The target is an ESAT-6-like protein from Clostridia, and the sequence shown may be one domain of it. The binder is a small protein of 83 residues.

Target sequence: MKFRINYSKVMSQADEISDQASQLASQIQKLQQMEQDCRSIWKGEAAEAFLAKLVALRSEMSQTRSQMSTLANTIRTCAKRIQREDEEAAEKAASLAASLGASLGR

Starting binder sequence: MFEKLVKLLREIMELLPKILDLLERTIADFMEEVDDDDDDDDEEESKNRKREYNKIKKLYDKIERRSGSKDEFIVEELKEVER

Predicted structure:
């Protein structure tokens, strides 16, 4: 009944999360560049209010990217630890079976 | 310029649901396997796996909440442009 984690699937999904974080980082950089461009050519109260909202959006996106990266790494670490524990359990079971086989089977 | 900015905001709005869908699938797969573990191991190992599960769930909840805020934020920005 004990279920083993699909290490390959989980690691692939963690890599996919990292890829999405990279795509988000690209969008953050594009937004930052457009903020700089707008500051150099658009002036006034309306421009400052709009740019402040863009900066807030970029800050939220940056935090999301950081949290995604942390999540992907956490998943990788957990998956590696669980895989190692399963390998150790399998090695102990195989060693025990080999010892029993040598004693019984001749 | 403004046209490029609107296109960028739309691309961001499209990216956020894709991110959430990926995270939900990944966490569901990972959490179900971890949460369905055995009791034949020592209690300390089971407690460590639960701790990691809670950490991952916390991160997911933060990302989900932030994604909802971003959608609402972008909608409000578009409304202000119309005004």
């Amino acid at each position: 009944m004990k279920f083993r984690i699909n290490y390959s699937k989980v690691m692939s999904q963690a890599d996919e999360i990292s890829d999405q974080a990279s795509q988000l980082a690209s969008q953050i950089q594009k937004l930052q560049q457009m903020e700089q461009d707008c500051r150099s050519i658009w002036k006034g109260e309306a421009a400052e209010a709009f740019l402040a909202k863009l900066v807030a959006l970029r800050s939220e996106m940056s935090q999301t990217r950081s949290q995604m990266s942390t999540l992907a790494n956490t998943i990788r670490t957990c998956a590696k630890r669980i895989q190692r524990e399963d390998e150790e359990a399998a090695e102990k079971a195989a060693s025990l079976a080999a010892s029993l086989g040598a004693s019984l089977g001749r | 310029m403004f046209e490029k900015l609107v296109k960028l905001l739309r691309e961001i709005m499209e990216l956020l649901p894709k991110i959430l869908d990926l995270l939900e699938r990944t966490i569901a797969d990972f959490m179900e396997e971890v949460d369905d573990d055995d009791d034949d191991d020592d209690e300390e190992e089971s407690k460590n796996r639960k701790r990691e599960y809670n950490k991952i769930k916390k991160l997911y909840d933060k990302i989900e909440r932030r994604s909802g805020s971003k959608d609402e934020f972008i909608v409000e920005e578009l409304k202000e442009v119309e005004r």

Every structure described here was modelled, and whether a replacement strengthened, weakened or preserved binding was likewise judged by computation, not by measurement.

## Variant 1: L22I

With L22I, the binder was expected to bind less tightly, so the parent sequence stayed as it was. Leu22 sat in the binder's first helix, where its side chain rested against Glu16 and Ile17 of the target. With isoleucine there, the modelled complex no longer settled into a reliable arrangement, so the new contacts cannot be read. Leucine and isoleucine are equally greasy and equal in size, differing only in where the side chain branches. The likeliest inference is therefore that shape mattered here, though the contacts cannot confirm it.

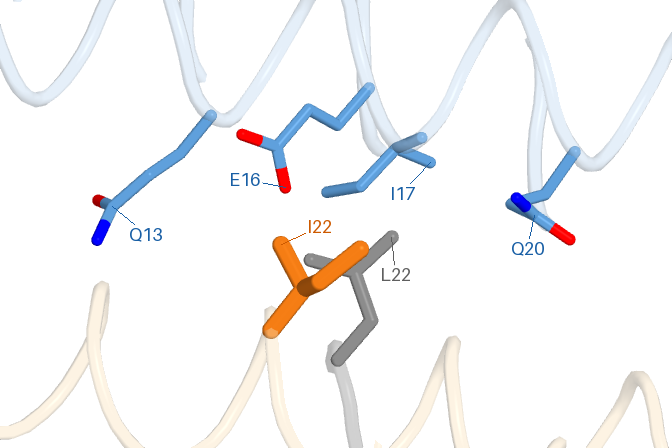
L22I, with the old side chain in gray, the new one in orange and target residues Gln13, Glu16, Ile17 and Gln20 in blue. The close-ups each come from a single predicted structure, whose polar contacts are dashed; the discussion ignores those that don't recur across predictions.

## Variant 2: L8H/L23Y

As a result of L8H/L23Y, affinity toward the target was predicted to be lost, and neither replacement was kept. Both positions lie in the first helix. In the parent sequence, Leu8 nestled among Lys30, Leu31 and Met34 of the target, while Leu23 leaned on Ile17. The model of the double variant was too uncertain to show what replaced those contacts. Histidine and tyrosine are both more polar than leucine, which may have suited these largely greasy surroundings poorly. Because the two replacements came together, the predicted loss cannot be assigned to either one.

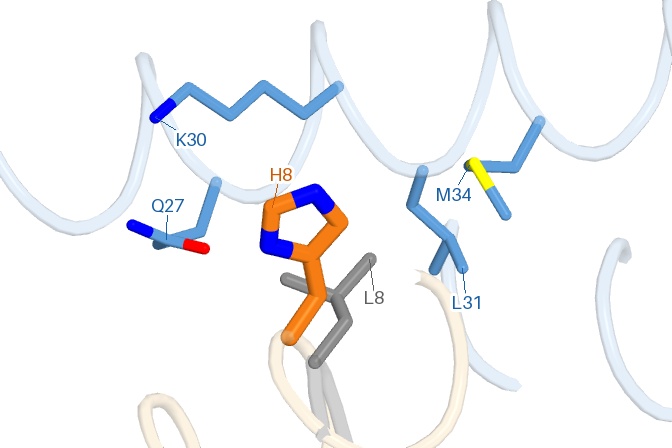
L8H, from the L8H/L23Y variant, with target residues Gln27, Lys30, Leu31 and Met34.

## Variant 3: L15T

The L15T variant: no gain, no loss in predicted binding, and the parent sequence was retained. Leu15, in the middle of the first helix, lay against Gln23 and Leu24 of the target. Threonine is smaller and carries a hydroxyl group. In the model it gave up both of those contacts and formed a hydrogen bond with the target's Gln27 instead. Elsewhere, the binder's Leu23 picked up a contact with Leu71. A plausible reading is that the new polar contact made up for the lost greasy one, since this part of the target offers glutamines as well as a leucine.

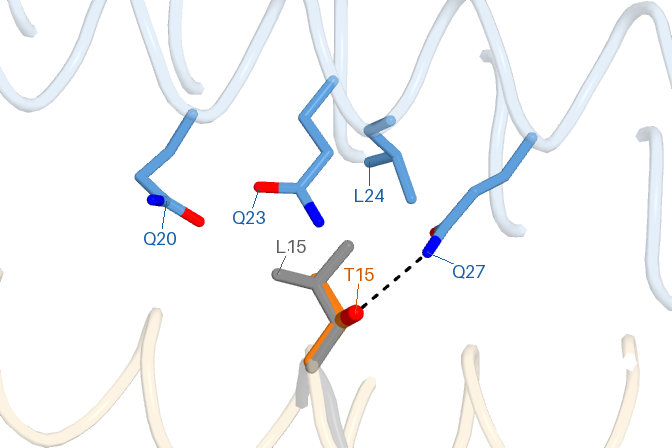
L15T, with target residues Gln20, Gln23, Leu24 and Gln27.

## Variant 4: L8Q

A single change was made to the binder: L8Q. The predicted outcome for binding was no change, so the replacement was not carried forward. This variant returned to position 8 in the first helix, where leucine touched Lys30, Leu31 and Met34. Glutamine kept only the contact with Lys30, but it gained a hydrogen bond with the target's Gln27. The binder's Asp29 also came to rest against Lys9. As at position 15, a hydrogen bond may have paid for the lost greasy contact. The result also shows that a polar side chain at position 8 need not be costly in itself, although it does not settle whether histidine or tyrosine caused the earlier predicted loss.

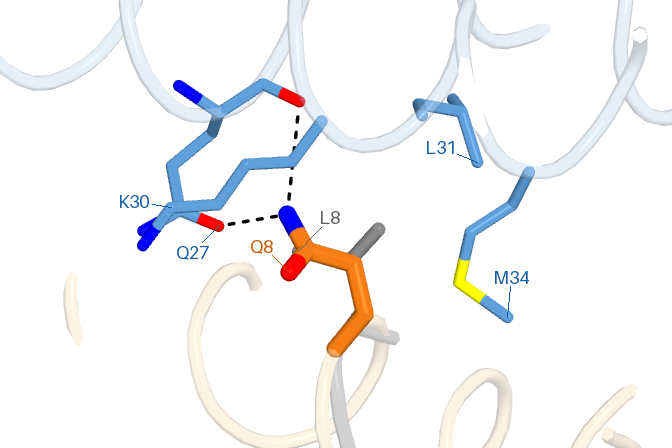
L8Q, with target residues Gln27, Lys30, Leu31 and Met34.

## Variant 5: K62N/F73R

Applied to the parent sequence, K62N/F73R was predicted to be binding-neutral, and it was set aside. Both residues belong to the second helix. Lys62 had run alongside the target's Gln67, and the shorter asparagine hardly reached it. Phe73 had covered Lys53 and Leu57, whereas arginine held no lasting contact with the target. Away from both sites, the binder's Phe30 lost its contact with Ile5. An arginine near Lys53 would bring two positive charges together, which may be why it found no stable place. The contacts do not explain why so many losses left the prediction level, and the pair does not show what either replacement would do alone.

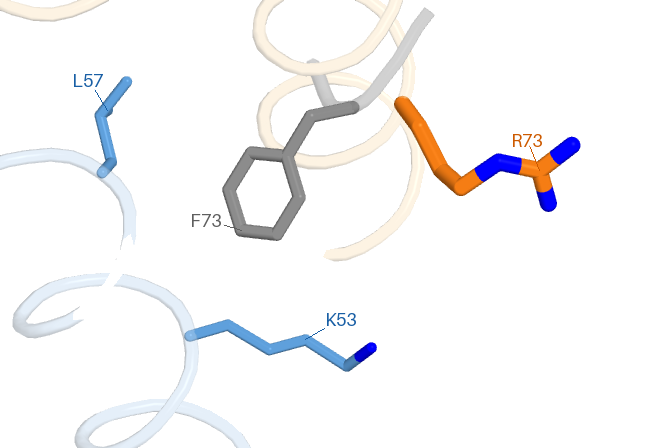
F73R, from the K62N/F73R variant, with target residues Lys53 and Leu57.

## Variant 6: I56K

With I56K, the binder was expected to bind less tightly, and the parent sequence was left unaltered. Ile56 sat in the second helix, its side chain set against Leu71, Thr74 and Ile75 of the target. After the replacement, the model gave no dependable placement of the binder, so lysine's own contacts are unknown. The chemistry still suggests a reason: lysine carries a positive charge, and a site lined by leucine, isoleucine and threonine offers nothing of opposite charge to balance it.

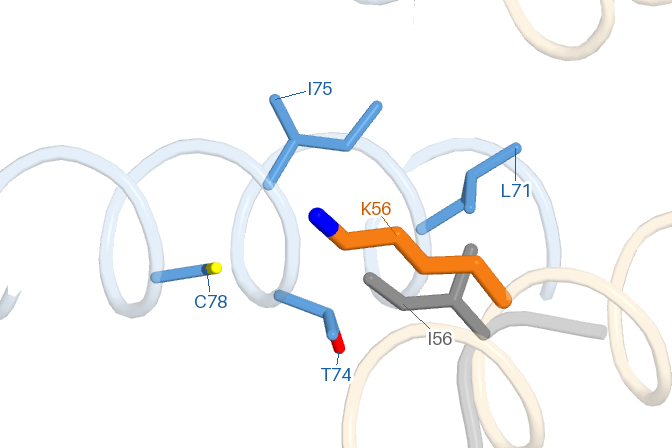
I56K, with target residues Leu71, Thr74, Ile75 and Cys78.

## Variant 7: D40I

As a result of D40I, affinity toward the target was predicted to be gained, and by a large margin. The replacement was carried forward into a new parent sequence. Asp40 lay in the loop between the two helices, within a run of eight aspartates, and made only slight contact with the target's Lys2. Isoleucine made no lasting contact of its own. The differences appeared elsewhere: the binder's Glu45 formed a salt bridge with Arg81, and Leu59 gained a contact with Thr74, while Lys62 lost its contact with Gln67.

These contacts do not fully account for so large a predicted gain. One possibility is that removing a negative charge from a crowded acidic stretch eased repulsion within the loop, but that remains an inference.

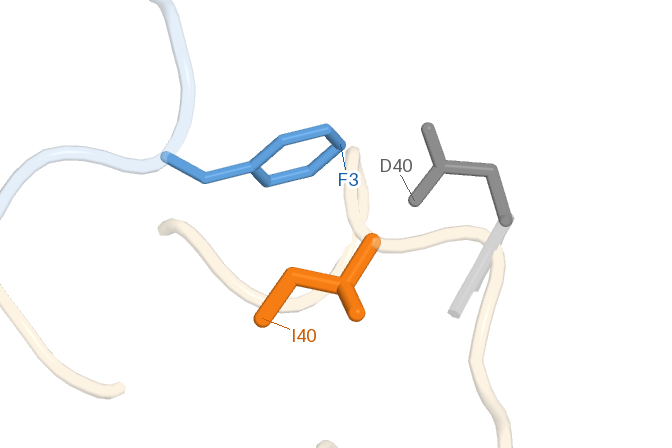
D40I, with the old binder laid onto the new pose and target residue Phe3 drawn.

## Variant 8: L59F

The L59F variant: a drop, as it was predicted to bind the target worse than the parent sequence, which now carried D40I. Leu59, in the second helix, touched Thr70, Leu71 and Thr74. Phenylalanine kept the first two contacts but lost Thr74. Nearby, the binder's Ile63 lost its contact with Leu71, while the side chain of Lys70 gained a hydrogen bond to the backbone of Glu60. Phenylalanine is greasy, like leucine, but larger and flat. The extra bulk may have fitted less well here, so matching the character of a side chain was apparently not enough.

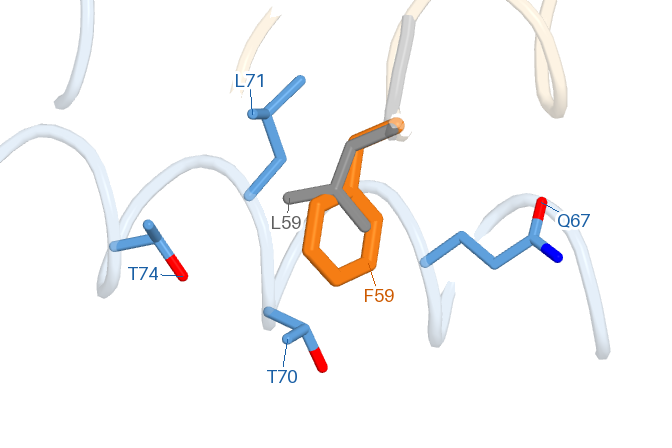
L59F, with target residues Gln67, Thr70, Leu71 and Thr74.

## Variant 9: L22W

One change was made to the binder: L22W. The predicted outcome for binding was a steep decline, and the replacement was discarded. This was a second test of position 22 in the first helix, where leucine lay beside Glu16 and Ile17 of the target. With tryptophan the model again lacked a trustworthy arrangement, so no new contacts can be described. Tryptophan is the largest of the standard side chains, and the likely difficulty was room. That would agree with the L22I result, in which a change of shape alone was also predicted to weaken binding.

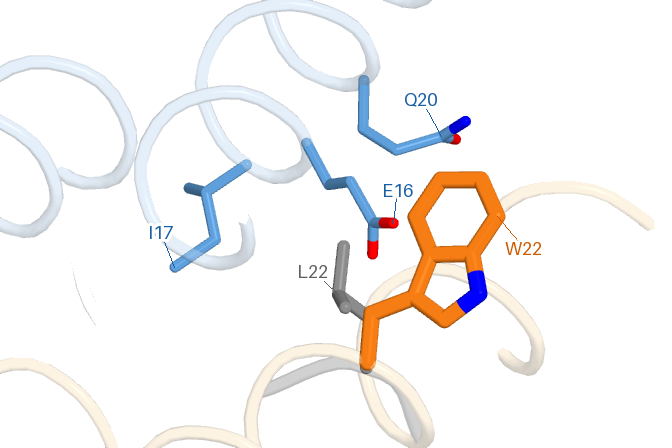
L22W, with target residues Glu16, Ile17 and Gln20.

## Variant 10: K70I

Applied to the parent sequence, K70I was predicted to favor binding strongly, and it was carried forward alongside D40I. Lys70, in the second helix, lay across Leu57, Glu60 and Met61 of the target and made a hydrogen bond with Thr64. Isoleucine kept all three neighbors but lost the hydrogen bond. Other contacts disappeared as well: the binder's Leu5 with Leu54, Glu77 with Lys53, and Val81 with Phe50.

The number of contacts therefore fell while predicted binding rose. A reasonable inference is that an uncharged, greasy side chain suited Leu57 and Met61 better than a charged one, which would have to give up some of its contact with water to sit there.

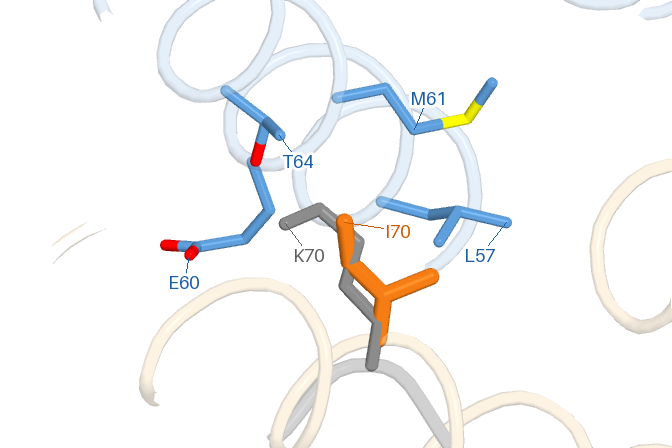
K70I, with target residues Leu57, Glu60, Met61 and Thr64.

## Variant 11: D29L

With D29L, the binder was expected to bind less tightly than the parent sequence, which kept its aspartate. Asp29, toward the end of the first helix, paired with the target's Lys9 in a salt bridge and also formed a hydrogen bond with Gln13. Leucine could do neither, and rested against Lys9 and Val10 instead. The probable reason is the loss of a negative charge facing a positive one. The greasy contact with Val10 did not appear to make up for it.

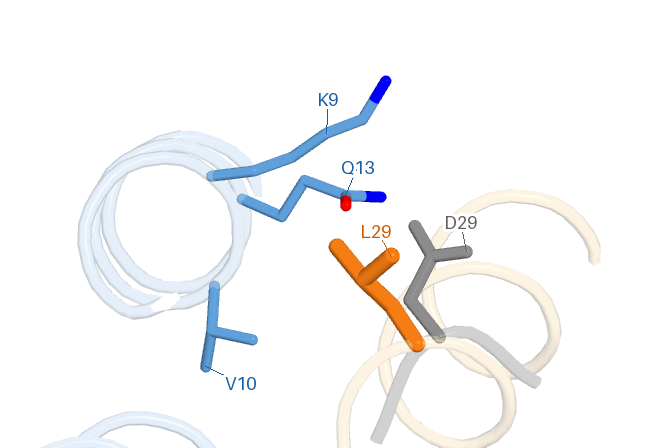
D29L, with target residues Lys9, Val10 and Gln13.

## Variant 12: E33L/E77L

As a result of E33L/E77L, affinity toward the target was predicted to be gained, by a clear margin. Both replacements joined D40I and K70I in the parent sequence. Glu33, late in the first helix, had touched Ile5 and used its side chain to hydrogen-bond to the backbone of Asn6. Leu33 instead met Asn6, Tyr7, Val10, Ala79 and Ile82. Glu77, in the second helix, had formed a salt bridge with Lys53. Leu77 gave up that charge pairing but lay against Phe50, Lys53 and Leu54.

There were smaller shifts too. The binder's Leu5 regained Leu54, while Lys55, Ile63 and Phe73 each lost a contact. Greasy side chains probably suited these two patches, which contain several greasy target residues. Since the replacements were made together, their separate shares in the predicted gain are unknown.

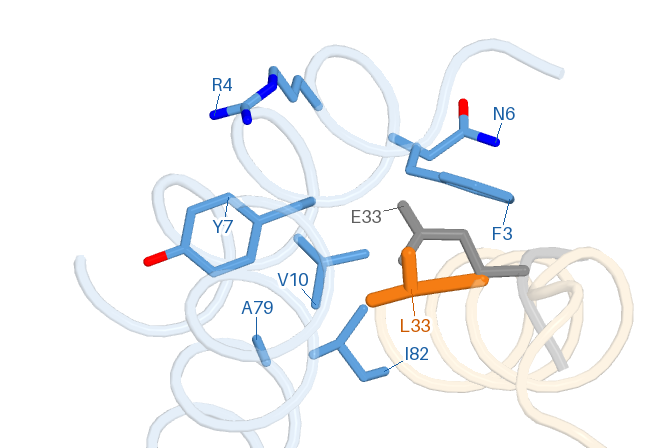
E33L, from the E33L/E77L variant, with target residues Phe3, Arg4, Asn6, Tyr7, Val10, Ala79 and Ile82.

## Variant 13: L22N

The L22N variant: no gain, no loss in predicted binding, and leucine stayed in the parent sequence. Leu22 now touched Gln20 as well as Glu16 and Ile17. Asparagine gave up that packing and formed a hydrogen bond with Gln20, while the binder's distant Met1 lost its contact with Cys38. Asparagine is polar and no larger than leucine, so the hydrogen bond may have offset what was lost. The result narrows the lesson of this position: isoleucine and tryptophan were predicted to do harm, yet leucine was not the only side chain tolerated. Those two were tested in earlier parent sequences, so the comparison is not exact.

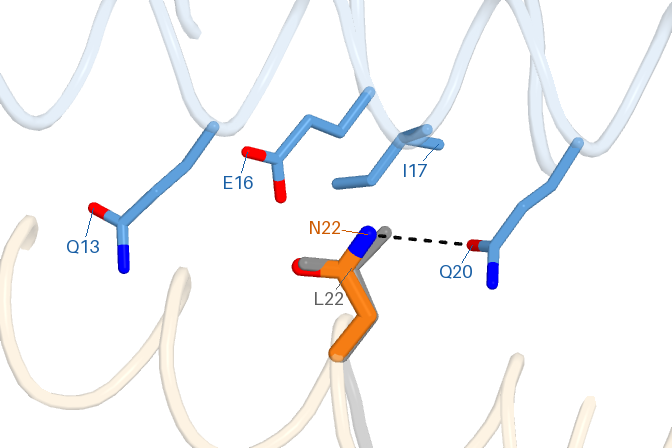
L22N, with target residues Gln13, Glu16, Ile17 and Gln20.

## Variant 14: I19T/F73V

Two changes were made to the binder: I19T/F73V. The predicted outcome for binding was no change, and neither was adopted. In the first helix, Ile19 had rested against Gln20 and Met68 of the target. Threonine kept Met68 and made a hydrogen bond with Gln20. In the second helix, Phe73 had covered Ala56, Leu57 and Glu60, while the smaller valine only grazed Lys53 and Leu57. The binder's Met1 and Ser69 each lost a contact as well. Threonine's mix of greasy and polar character may have suited its two neighbors, but this pair alone cannot show whether one replacement masked the effect of the other.

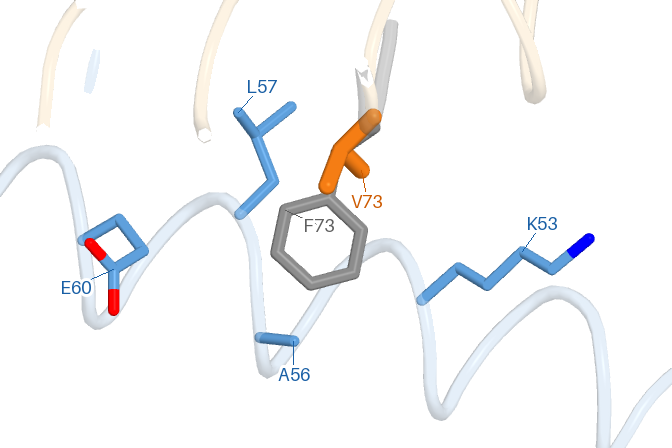
F73V, from the I19T/F73V variant, with target residues Lys53, Ala56, Leu57 and Glu60.

## Variant 15: F73V

Applied to the parent sequence, F73V alone was predicted to be binding-neutral, and phenylalanine was kept. The contacts changed as they had in the pair: Phe73 lost its hold on Ala56, Leu57 and Glu60, valine made only light contact with Lys53 and Leu57, and Ser69 moved away from Glu60. Valine is greasy but much smaller, which explains the thinner contact but not the absence of a predicted penalty. With F73V level by itself and level again beside I19T, neither replacement appeared to be hiding a large effect of the other.

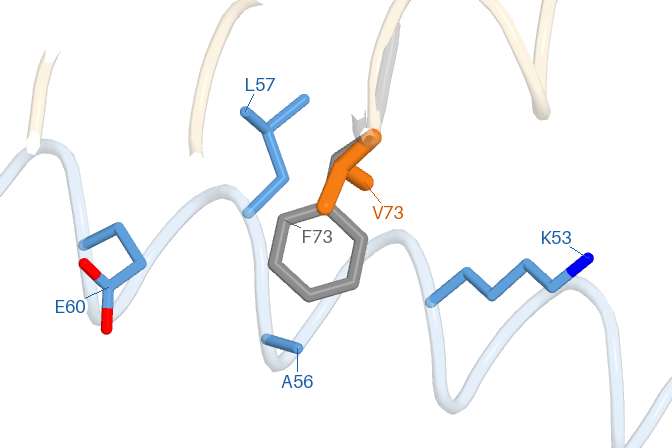
F73V on its own, with target residues Lys53, Ala56, Leu57 and Glu60.

## Variant 16: N48R

With N48R, the binder was expected to bind just as tightly as before, so the parent sequence did not change. Asn48, near the start of the second helix, made only marginal contact with the target's Arg81. Arginine reached further and lay against Arg81, but that set two positive charges close together. Elsewhere, Arg49 gained a contact with Cys78 and Met1 lost one with Ile41. The binder's Asp37 also no longer sat close to Asp86, which has the same charge. Extra contact and extra repulsion may simply have canceled at position 48.

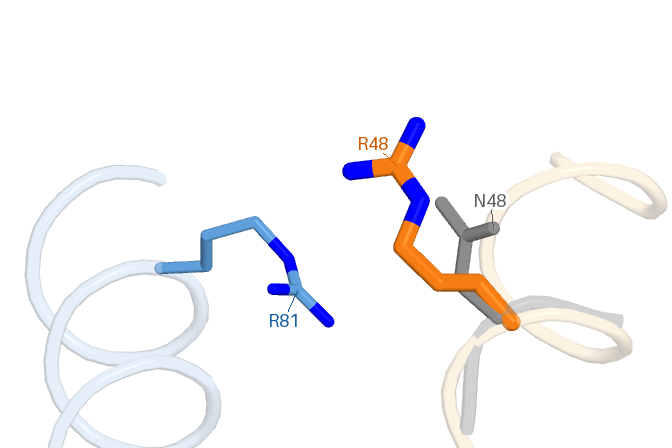
N48R, with target residue Arg81.

## Variant 17: E52Q

As a result of E52Q, affinity toward the target was predicted to be neither gained nor lost, and the glutamate was retained. Glu52, in the second helix, formed a salt bridge with Arg81 and touched Thr74 and Cys78. Glutamine is similar in size but uncharged. It kept only the contact with Cys78. Losing a salt bridge might be expected to cost something, as it seemed to at position 29. Here the binder's Glu45 also lay near Arg81, so one acidic partner may have been enough.

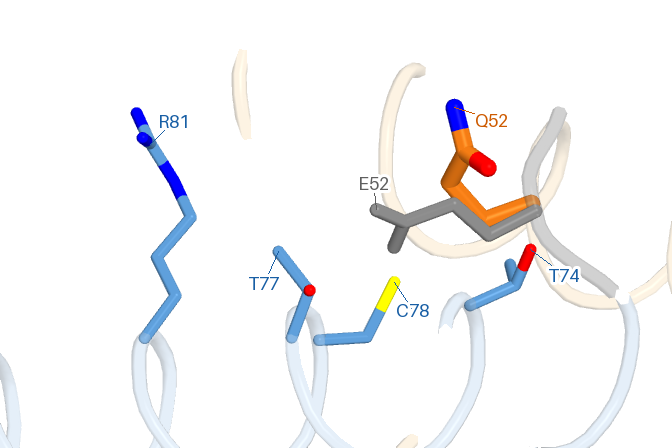
E52Q, with target residues Thr74, Thr77, Cys78 and Arg81.

## Variant 18: L15Q

The L15Q variant: no gain, no loss in predicted binding, and the parent sequence stood. Leu15, in the first helix, now touched only Leu24. Glutamine left that residue and formed hydrogen bonds with Gln20, Gln23 and Gln27 of the target. The binder's Ile19 took up a contact with Leu24, Leu77 gained one with Leu57, and Leu22 lost Gln20. This matched the L15T result: polar contacts with the surrounding glutamines appeared to replace the greasy contact without improving on it. Even three hydrogen bonds brought no predicted gain, perhaps because polar groups must give up water to form them.

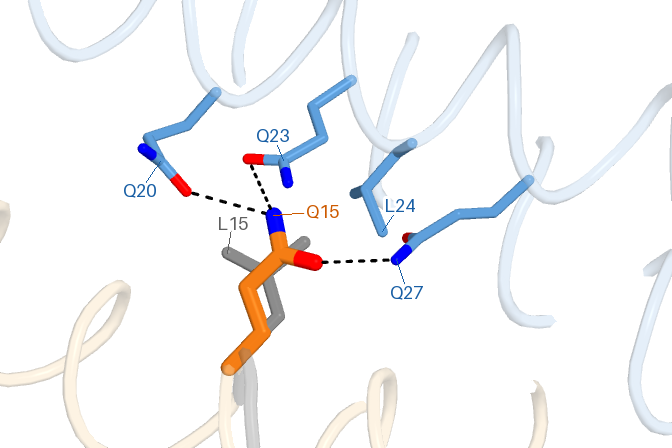
L15Q, with target residues Gln20, Gln23, Leu24 and Gln27.

## Variant 19: D37A

One change was made to the binder: D37A. The predicted outcome for binding was no change, and the aspartate remained. Asp37, in the loop between the helices, lay close to Glu85 and Asp86 of the target, both of which share its negative charge. Alanine removed that clash and made no lasting contact. Elsewhere, however, Arg49 lost its salt bridge with Glu85 and came near the like-charged Arg81, while Glu45 lost its contact with Arg81. The relief in the loop may have been offset by these poorer charge pairings.

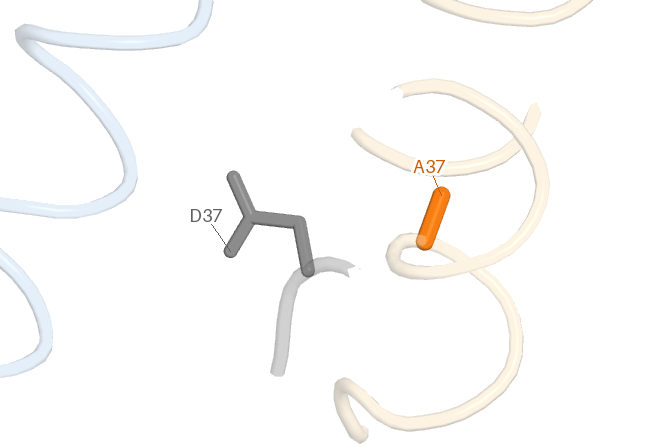
D37A, with the old binder laid onto the new pose and no target residue close enough to be drawn.

## The final design

The best design overall was the parent sequence carrying D40I, K70I, E33L and E77L. It was predicted to bind far better than the starting binder.

Final binder sequence: MFEKLVKLLREIMELLPKILDLLERTIADFMELVDDDDDIDDEEESKNRKREYNKIKKLYDKIERRSGSIDEFIVELLKEVER

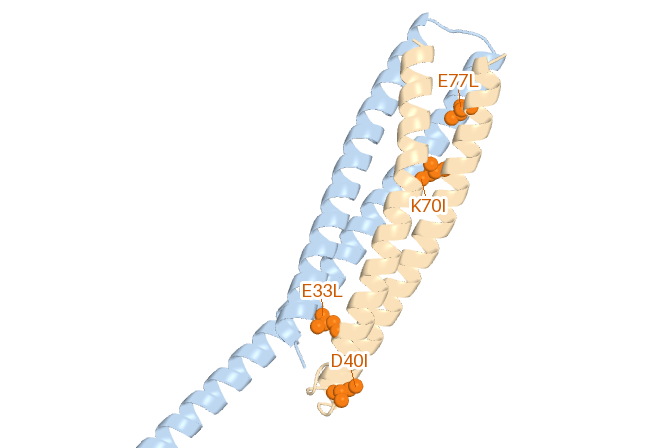
The whole final complex, with the target in pale blue, the binder in pale orange and the side chains that differ from the start shown as orange spheres.

## What this target wants from a binder

The predictions favor two helices that lay greasy side chains along the target's helical surface, with charges placed only where they find a partner. In the first helix, Leu5, Leu8, Ile12, Leu15, Ile19, Leu22 and Leu23 carry much of the modelled contact. In the second, Ile56, Leu59, Ile63, Ile70, Phe73, Ile74 and Leu77 do the same.

These positions are not equally strict. Position 70 favors isoleucine over lysine, beside Leu57 and Met61. Position 56 disfavors lysine, and position 59 prefers leucine to the bulkier phenylalanine. At position 22, isoleucine and especially tryptophan are best avoided, although asparagine was tolerated. Positions 8 and 15 accepted polar side chains that could hydrogen-bond with nearby glutamines, and position 73 accepted valine, but none of these brought a predicted gain. Leucines at 33 and 77 are favored as a pair, with their individual worth unresolved.

For charge, the predictions favor keeping an acid at position 29, opposite Lys9. The acid at 52, opposite Arg81, appears less critical. Placing like charges together, as arginine at 48 does with Arg81, offered no benefit. In the loop, isoleucine at 40 is strongly favored, for reasons the contacts do not reveal, while removing the acid at 37 made no predicted difference.

The broader lesson is to judge a replacement by how it suits its neighbors, not by how many contacts it makes. K70I lost contacts and was predicted to help greatly, while L15Q gained hydrogen bonds and was predicted to change nothing.